User: The target is a PPOX class probable F420-dependent enzyme from bacteria: MRLNAAAQRLLDGANIAHLSTLQPDGAPKAEPVWVLREGDVIFITTDAKSLKTRNIAADPRVALSIVDYHNPYEQLLVRGRVVETRGDPELAVLDAMARKYLAVDFPRRRWAQRLVFVIEANAVRSYRSPLIDPRTHPHEEETP

The starting design is a 76-residue minibinder: DEERDEERLLRRMIRFQEAARELREKGNKSAIRKLILDNFDLLAKAFAEFGDDDEDSDAQDAFMTMLAILFRQVAE

Predicted complex (target, then binder):
Amino acid sequence: MRLNAAAQRLLDGANIAHLSTLQPDGAPKAEPVWVLREGDVIFITTDAKSLKTRNIAADPRVALSIVDYHNPYEQLLVRGRVVETRGDPELAVLDAMARKYLAVDFPRRRWAQRLVFVIEANAVRSYRSPLIDPRTHPHEEETP
Amino acid sequence: DEERDEERLLRRMIRFQEAARELREKGNKSAIRKLILDNFDLLAKAFAEFGDDDEDSDAQDAFMTMLAILFRQVAE
């Protein structure tokens, strides 16, 4: 599914995403994660032993919720699935995420096994409240 | 034993927080950022020690989100 400009901006900003996965008993699990957009797909990275890794292996359906760090009245909701799992042995994806969130390559270089989950969206909603941001008052309806 | 190790970790975290507070009061953003990066393993261990998960699983991802928040707050 194509990601519109609002979705791209919220995914590209250093905003914390909340990932939802399904546990074996069908209960939801939600947790904060880093995300990285590449074109119309969304990456998350985690350890091979994490609970989210086991959840995704059993059921690839996921959701993401993002609130803009600076403007809590701007949000992105993503429903999708993990369509690919691959390794990150050179830590290229982790470093790209660290450059986004920390402005440096990731400090820790030794990992047991980092995985990258490639998420394809099947439903996307961007949401912006009509409430006024003082910095954008003259053009509030046309800015993110 | 484990209680003594936890107390030692807590004391190191308190000293880290005091150093960070002093640098914040001086407005030295680059020094605070360096302090955080220089203490990466301490912060990661402290986060895992107080979490439900082992050190190399979900606690690491939670720690990464904490770092992002902390770096944003330092920039402000």
């Amino acid at each position: 599914m194509r990601l519109n400009a609002a979705a791209q901006r919220l995914l590209d900003g250093a905003n914390i995403a909340h990932l939802s996965t399904l546990q074996p008993d069908g209960a939801p699990k939600a947790e904060p994660v880093w995300v990285l957009r590449e074109g119309d797909v969304i990456f998350i990275t985690t350890d091979a032993k994490s609970l989210k890794t086991r959840n995704i292996a059993a059921d690839p359906r996921v959701a993401l919720s993002i609130v803009d760090y600076h403007n809590p009245y701007e949000q992105l909701l993503v429903r999708g699935r993990v369509v690919e799992t691959r390794g990150d042995p050179e830590l290229a994806v982790l470093d790209a995420m660290a450059r986004k969130y920390l402005a440096v390559d990731f400090p820790r270089r030794r990992w047991a096994q980092r995985l990258v989950f490639v998420i394809e969206a099947n439903a996307v909603r961007s949401y912006r409240s009509p409430l006024i941001d003082p910095r954008t008052h003259p053009h509030e309806e046309e800015t993110p | 034993d484990e209680e003594r190790d936890e107390e030692r970790l807590l004391r190191r975290m308190i000293r880290f927080q005091e150093a960070a507070r002093e640098l914040r009061e001086k407005g030295n953003k680059s020094a605070i950022r360096k302090l955080i990066l220089d203490n990466f393993d301490l912060l990661a261990k402290a986060f895992a020690e107080f979490g439900d998960d082992d050190e190399d699983s979900d606690a690491q991802d939670a720690f990464m989100t904490m770092l992002a928040i902390l770096f944003r707050q330092v920039a402000e």

Where does it sit?

Reply: Its third helix lies across target I16, P32, V33 and W34, with charged K52 and R114 near one end and Y69 and H70 near the other. Its second helix meets target L102 to R108. All structures and outcomes here are computed predictions, and none is measured.

User: The starting design is our baseline. Binder F40 packs on target F106, P107 and R108, D56 grazes K49, and Q60 rests on W111. Is binding preserved, improved or reduced following F40Q/D56S/Q60G?

Reply: Greatly reduced, the prediction says. No reliable bound arrangement emerges. Losing the phenylalanine's packing or putting glycine in a helix could be responsible, but the substitutions cannot be separated.

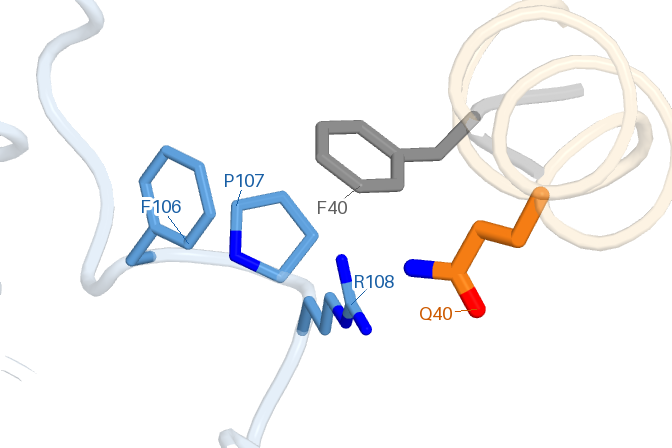
F40Q, laid onto the earlier design's pose, beside target F106, P107 and R108, with the old side chain gray, the new one orange and target residues blue. The close-ups each come from a single predicted structure, whose polar contacts are dashed; only those that persist from model to model count as bonds in the text.

User: Binder D58 touches target S50 and forms a salt bridge with K52. Is D58F likely to make the binder stickier?

Reply: No, it is predicted to be far less sticky, with no convincing placement on the target. A bulky, uncharged ring probably suits this polar spot poorly, and it cannot pair with the lysine.

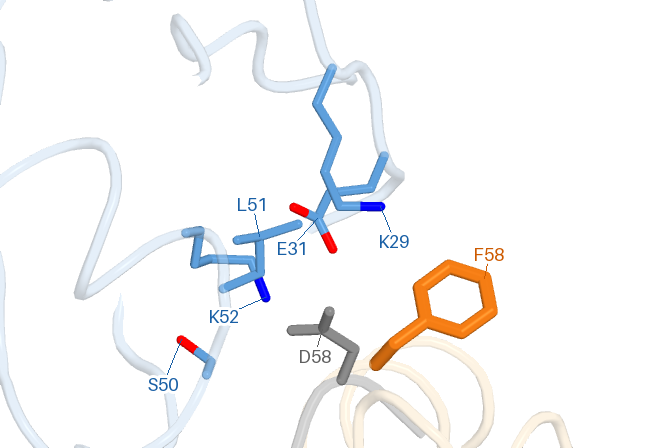
D58F near target K29, E31, S50 and K52.

User: Binder Q60 lies against target W111. How do you rate Q60R?

Reply: Beneficial to predicted binding, and it becomes the baseline. R60 keeps W111, reaches A112 and forms a salt bridge with target D47. Arginine's long chain probably lets it cover the ring while bringing a positive charge to the acid.

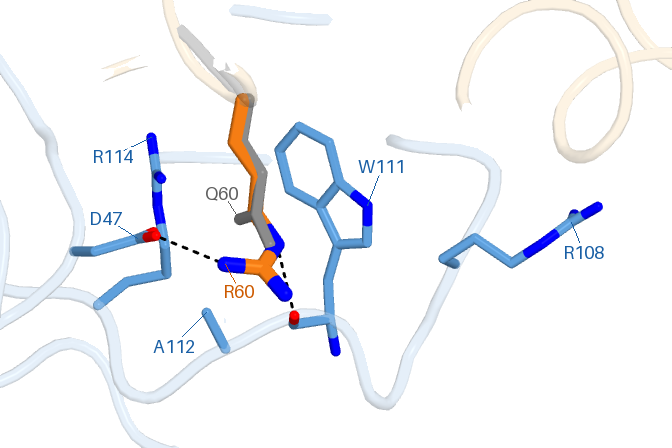
Q60R with target D47, W111 and A112.

User: Binder M64 packs on target W34, F106 and W111, and its backbone hydrogen-bonds to W34. Would you expect M64I to destabilise the complex?

Reply: Yes, the complex is likely much destabilised, and no dependable pose is found. Isoleucine is also hydrophobic, but it branches next to the backbone and may not fit among these rings as flexible methionine does.

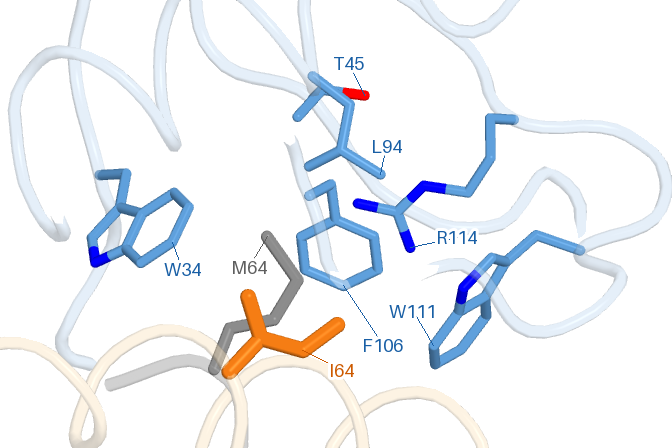
M64I among target W34, F106 and W111.

User: Binder S57 brushes target L51, F71 packs on L102, and R72 lies on A14 and Y69, hydrogen-bonding to H70 and the A14 backbone. Is complex formation favoured or disfavoured by S57G/F71Y/R72K?

Reply: Favoured in the prediction, so all three substitutions join the baseline. Y71 keeps L102, and K72 keeps the packing without the hydrogen bonds. G57 only grazes the target, but neighbouring binder D56 gains a salt bridge to K29 and a backbone hydrogen bond with L51. Glycine may let the loop settle, though no substitution can be credited alone.

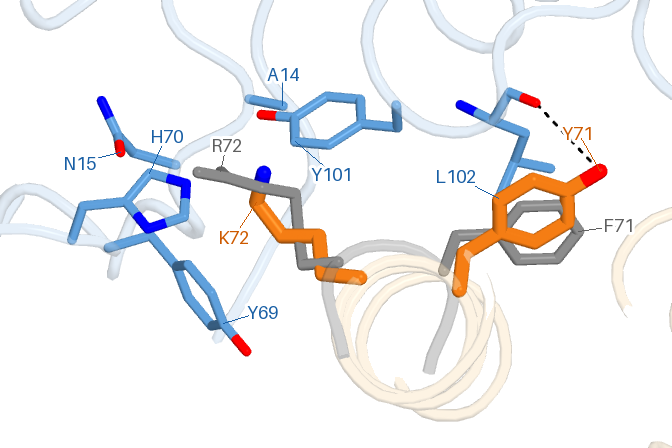
R72K and F71Y near target A14, Y69, H70 and L102.

User: Binder I69 packs on target I16, and Y71 on L102. Does I69G/Y71S preserve, improve or reduce binding?

Reply: It sharply reduces predicted binding, leaving no trustworthy pose. Both substitutions strip side-chain bulk from hydrophobic contacts, and glycine may also loosen the helix.

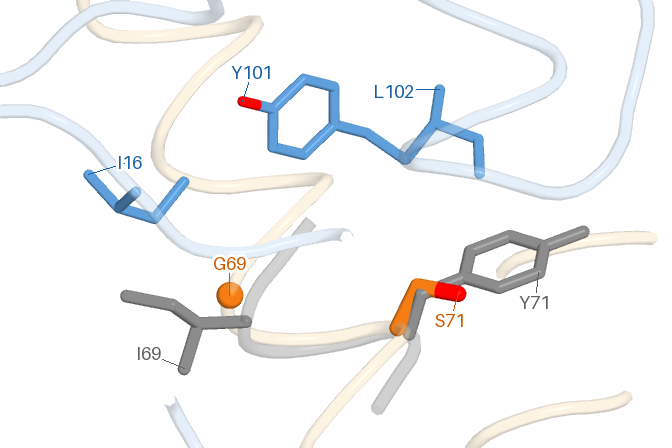
Y71S and I69G by target I16, Y101 and L102.

User: Binder F40 now covers target F106, P107, R108 and W111. R60 pairs with D47 and rests on W111 and A112, while E76 skims H70. Is F40Q/R60I/E76N likely to be stickier?

Reply: No, likely much less sticky. Q40 only brushes P107 and R108, I60 retains just W111, and N76 grazes Y69 and H70. Binder D41 also loses its salt bridge to target R108. The lost aromatic packing and charge pairs probably add up.

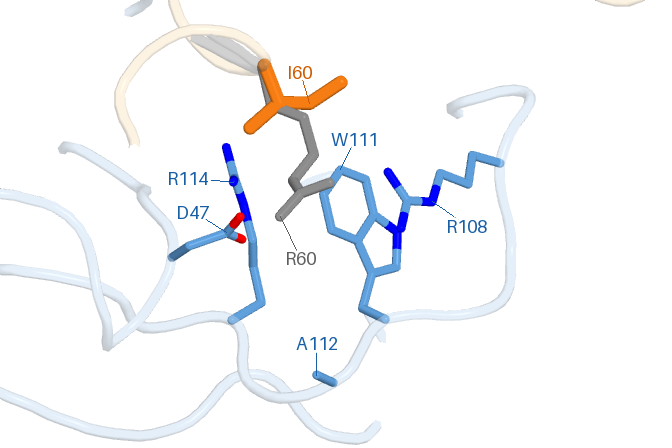
R60I near target D47, W111 and A112.

User: In the baseline, binder D41 pairs with target R108, and D56 pairs with K29 while holding L51 through packing and a backbone hydrogen bond. How would you rate D41N/D56N?

Reply: Harmful to binding, most likely. N41 still hydrogen-bonds to R108, but N56 has no lasting contact. The amides are about the size of the acids, which suggests that charge matters at one or both positions.

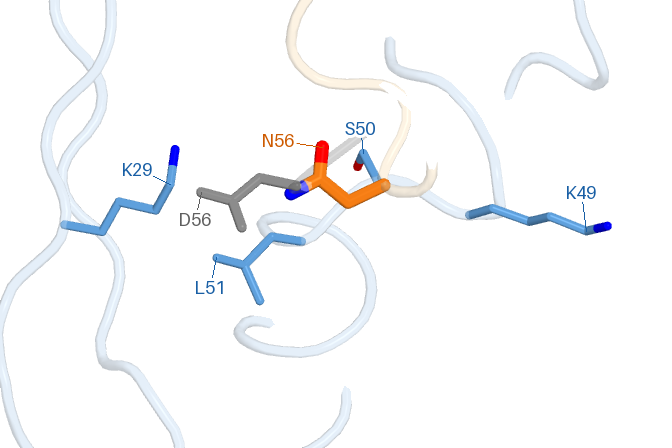
D56N beside target K29 and L51.

User: Binder M64 sits among target W34, F106 and W111. Would M64Q destabilise the complex?

Reply: No, stability likely stays about the same, so the baseline keeps methionine. Q64 retains the contacts with W34 and F106 and hydrogen-bonds to W111. Since polar glutamine is tolerated and isoleucine is not, a slender, flexible shape seems to count for more than hydrophobicity.

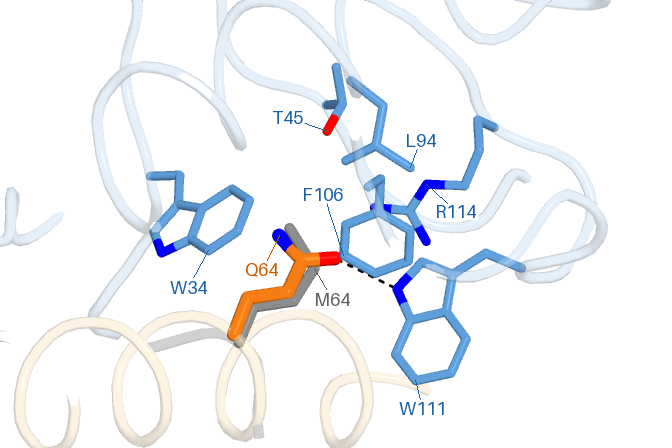
M64Q with target W34, F106 and W111.

User: Binder D56 engages target K29 and L51, R60 meets D47, W111 and A112, and E76 lightly touches H70. Does D56R/R60Y/E76A favour or disfavour complex formation?

Reply: It is strongly disfavoured in the prediction. R56 and A76 make no consistent contact, and Y60 keeps only W111. Binder F40 and D41 also lose their hold on target R108. Reversing the charge near K29 and removing the partner of D47 are both plausible causes.

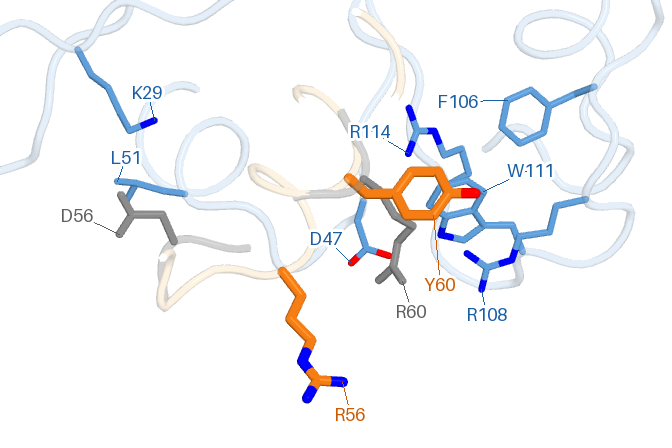
R60Y and D56R near target K29, D47, L51 and W111.

User: Binder L37 packs on target V104, and L67 on L102. Is binding preserved, improved or reduced with L37I/L67V?

Reply: Improved, by prediction, and this is the new baseline. I37 reaches both L102 and V104, while V67 nearly lets go of L102. Binder A44 gains packing on target W111, D41 on R108, and K72 trades A14 for H70. The pair may let the second helix sit closer, though their separate effects are unknown.

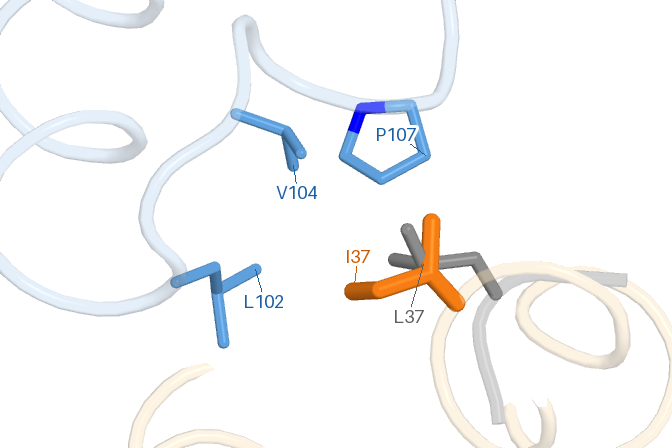
L37I beside target L102, V104 and P107.

User: Neither binder E22 nor A62 touches the target consistently. Is E22K/A62H likely to make it stickier?

Reply: No, likely unchanged, and the baseline stays. K22 remains out of contact. H62 hydrogen-bonds to target E31 and packs on E31 and P32, but binder D58 loses its salt bridge with K52.

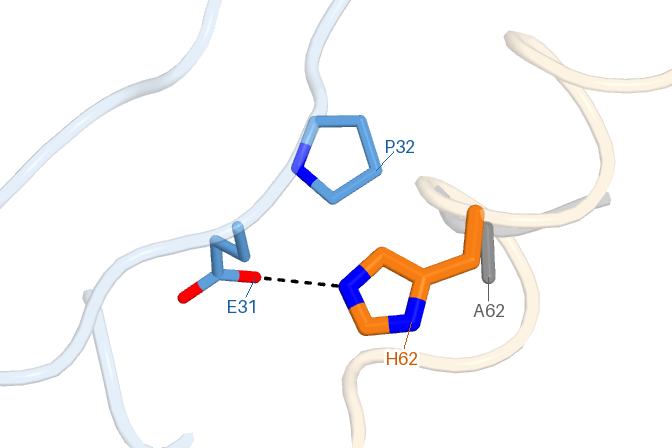
A62H, from E22K/A62H, by target E31 and P32.

User: How do you rate A62H alone, replacing that same non-contacting alanine?

Reply: Neutral for binding, most likely, so it is not kept. H62 makes the same contacts, this time with the D58 bridge intact. Losing that bridge therefore seems not to have hidden a benefit, and the contacts leave the lack of gain unexplained.

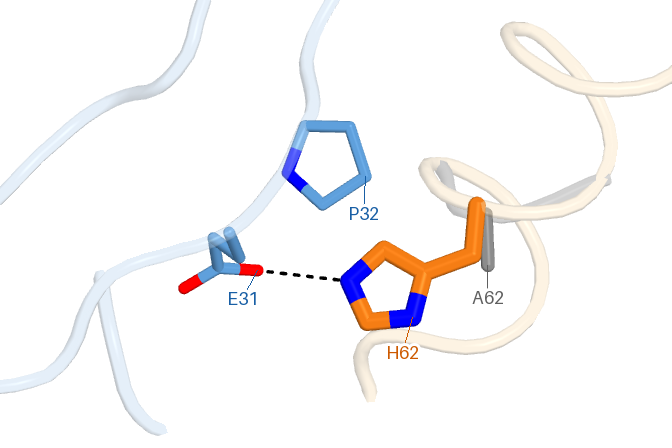
A62H alone, next to target E31 and P32.

User: Binder K45 and E55 have no regular target partner, and M64 lies against target W34, F106 and W111. Would you expect K45D/E55N/M64I to destabilise the complex?

Reply: Yes, it is likely destabilised a great deal. D45 gains a salt bridge with target R108, and N55 a hydrogen bond to the K49 backbone. I64 still meets the rings but loses the bond to W34, and binder F40 and A44 come off W111. M64I is the main suspect, given its effect alone.

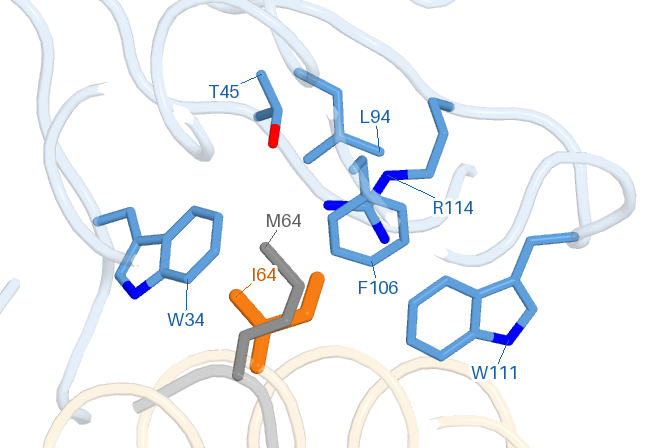
M64I, from K45D/E55N/M64I, among target W34, F106 and W111.

User: Binder E76 hydrogen-bonds to target H70 in this baseline, with K45 free and M64 among the rings. Is complex formation favoured or disfavoured by K45D/M64I/E76S?

Reply: Heavily disfavoured, as modelled. D45 finds no partner, S76 merely grazes target Y69, and binder F40 again loses W111. I64 keeps methionine's contacts, including the W34 bond, so losing that bond cannot be the general explanation. Its branched shape may instead disturb the packing nearby.

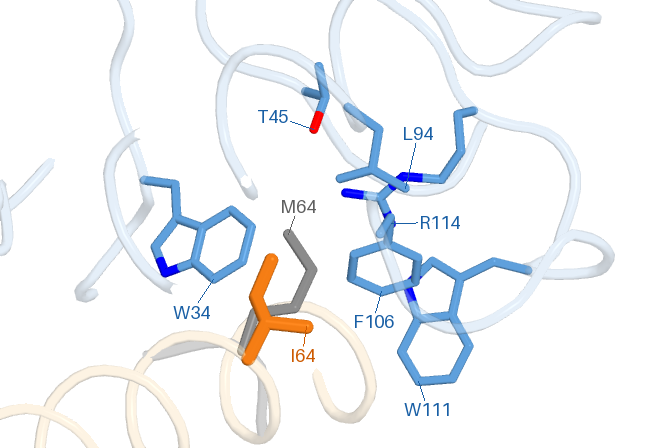
M64I, from K45D/M64I/E76S, with target W34, F106 and W111.

User: Binder A68 packs on target W34 and Y101. Y71 packs on L102 and hydrogen-bonds to its backbone. What happens to binding following A68N/Y71D?

Reply: It is predicted to fall steeply, and no credible pose remains. Asparagine may crowd the space alanine fills, while aspartate puts a charge where a ring covered leucine.

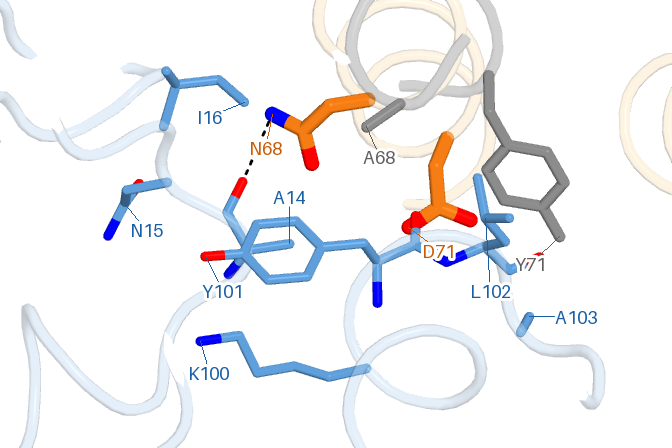
A68N and Y71D near target Y101 and L102.

User: Binder D56 holds target K29 and L51, D58 pairs with K29 and K52 despite lying near E31, and T65 packs on I16, P32 and V33. Is D56N/D58T/T65V likely to be stickier?

Reply: No, likely less sticky. V65 keeps threonine's packing and N56 still holds L51, but T58 only skims E31 and K52. Neither 56 nor 58 now pairs with a target lysine, which is the probable cost.

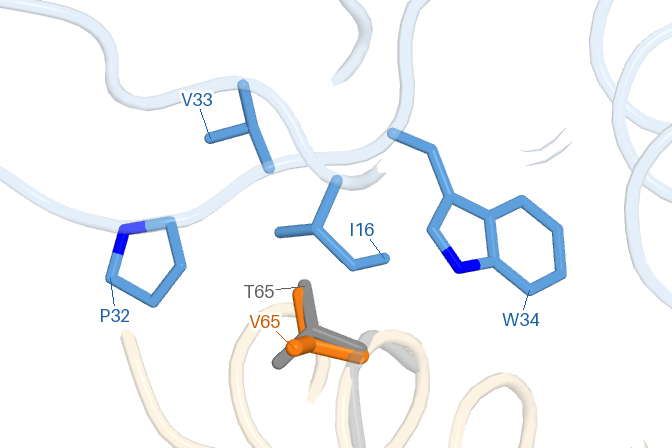
T65V against target I16, P32 and V33.

User: Binder A68 rests on target W34 and Y101. How would you rate A68L?

Reply: Very harmful to binding, most likely. L68 touches I16 and Y101 but loses W34, and binder K72 slips off target H70. With the asparagine design, this suggests there is room for only a small side chain.

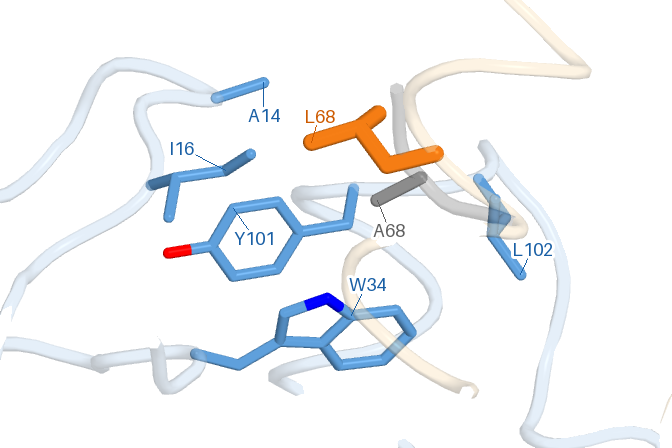
A68L near target I16, W34 and Y101.

User: Binder D53 makes no sustained contact, and T65 sits on target I16, P32 and V33. Would D53E/T65A destabilise the complex?

Reply: No, stability likely stays much the same, and the baseline stands. E53 also makes no lasting contact. A65 keeps I16 and P32 but loses V33, and binder A44 leaves target W111. Threonine's hydroxyl appears dispensable.

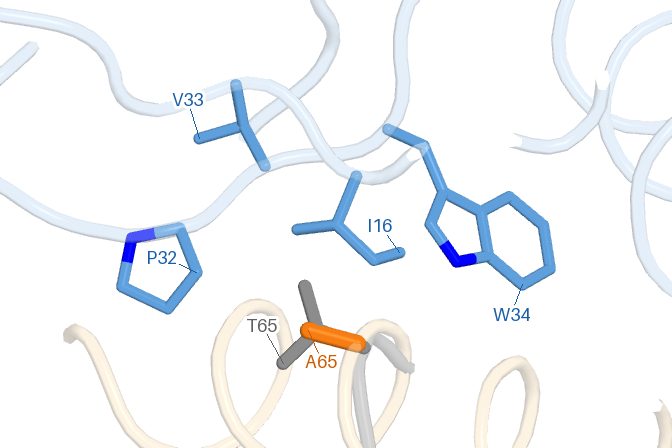
T65A by target I16, P32 and V33.

User: Which design is best overall?

Reply: The one carrying L37I/S57G/Q60R/L67V/F71Y/R72K, which is predicted to bind far better than the start, with a confidently modelled interface: DEERDEERLLRRMIRFQEAARELREKGNKSAIRKLIIDNFDLLAKAFAEFGDDDEDGDARDAFMTMVAILYKQVAE

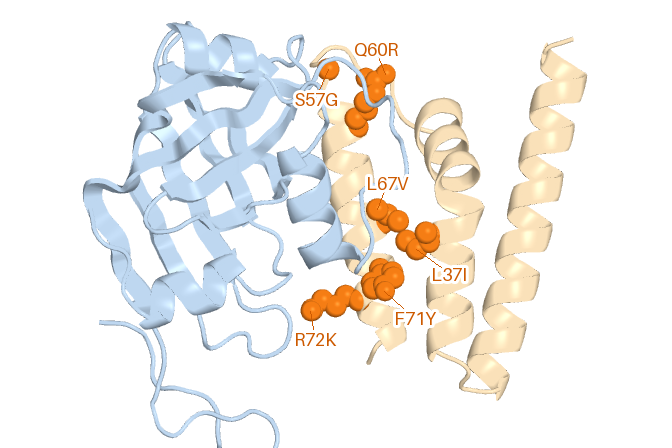
The whole final complex, with the target pale blue, the binder pale orange and side chains that differ from the start as orange spheres.

User: What does this target want from a binder?

Reply: The predictions favour a close fit around target W34, F106 and W111, with a flexible, unbranched methionine or glutamine at binder 64 and a small alanine at 68. Around these they favour hydrophobic packing from binder I37, F40, I69 and Y71, though evidence for those comes from combined substitutions. Position 65 tolerates threonine or alanine.

They also favour matched charges: binder R60 for target D47, and aspartates at 41, 56 and 58 for target R108, K29 and K52. Binder D61 pairs with target K52 and R114 but is never varied.

The predictions argue against isoleucine at 64, bulk at 68, a ring at 58, stripping out the aromatic side chains at 40 and 71, and neutralising the charge pairs. An added contact, such as histidine's at 62, need not improve predicted binding.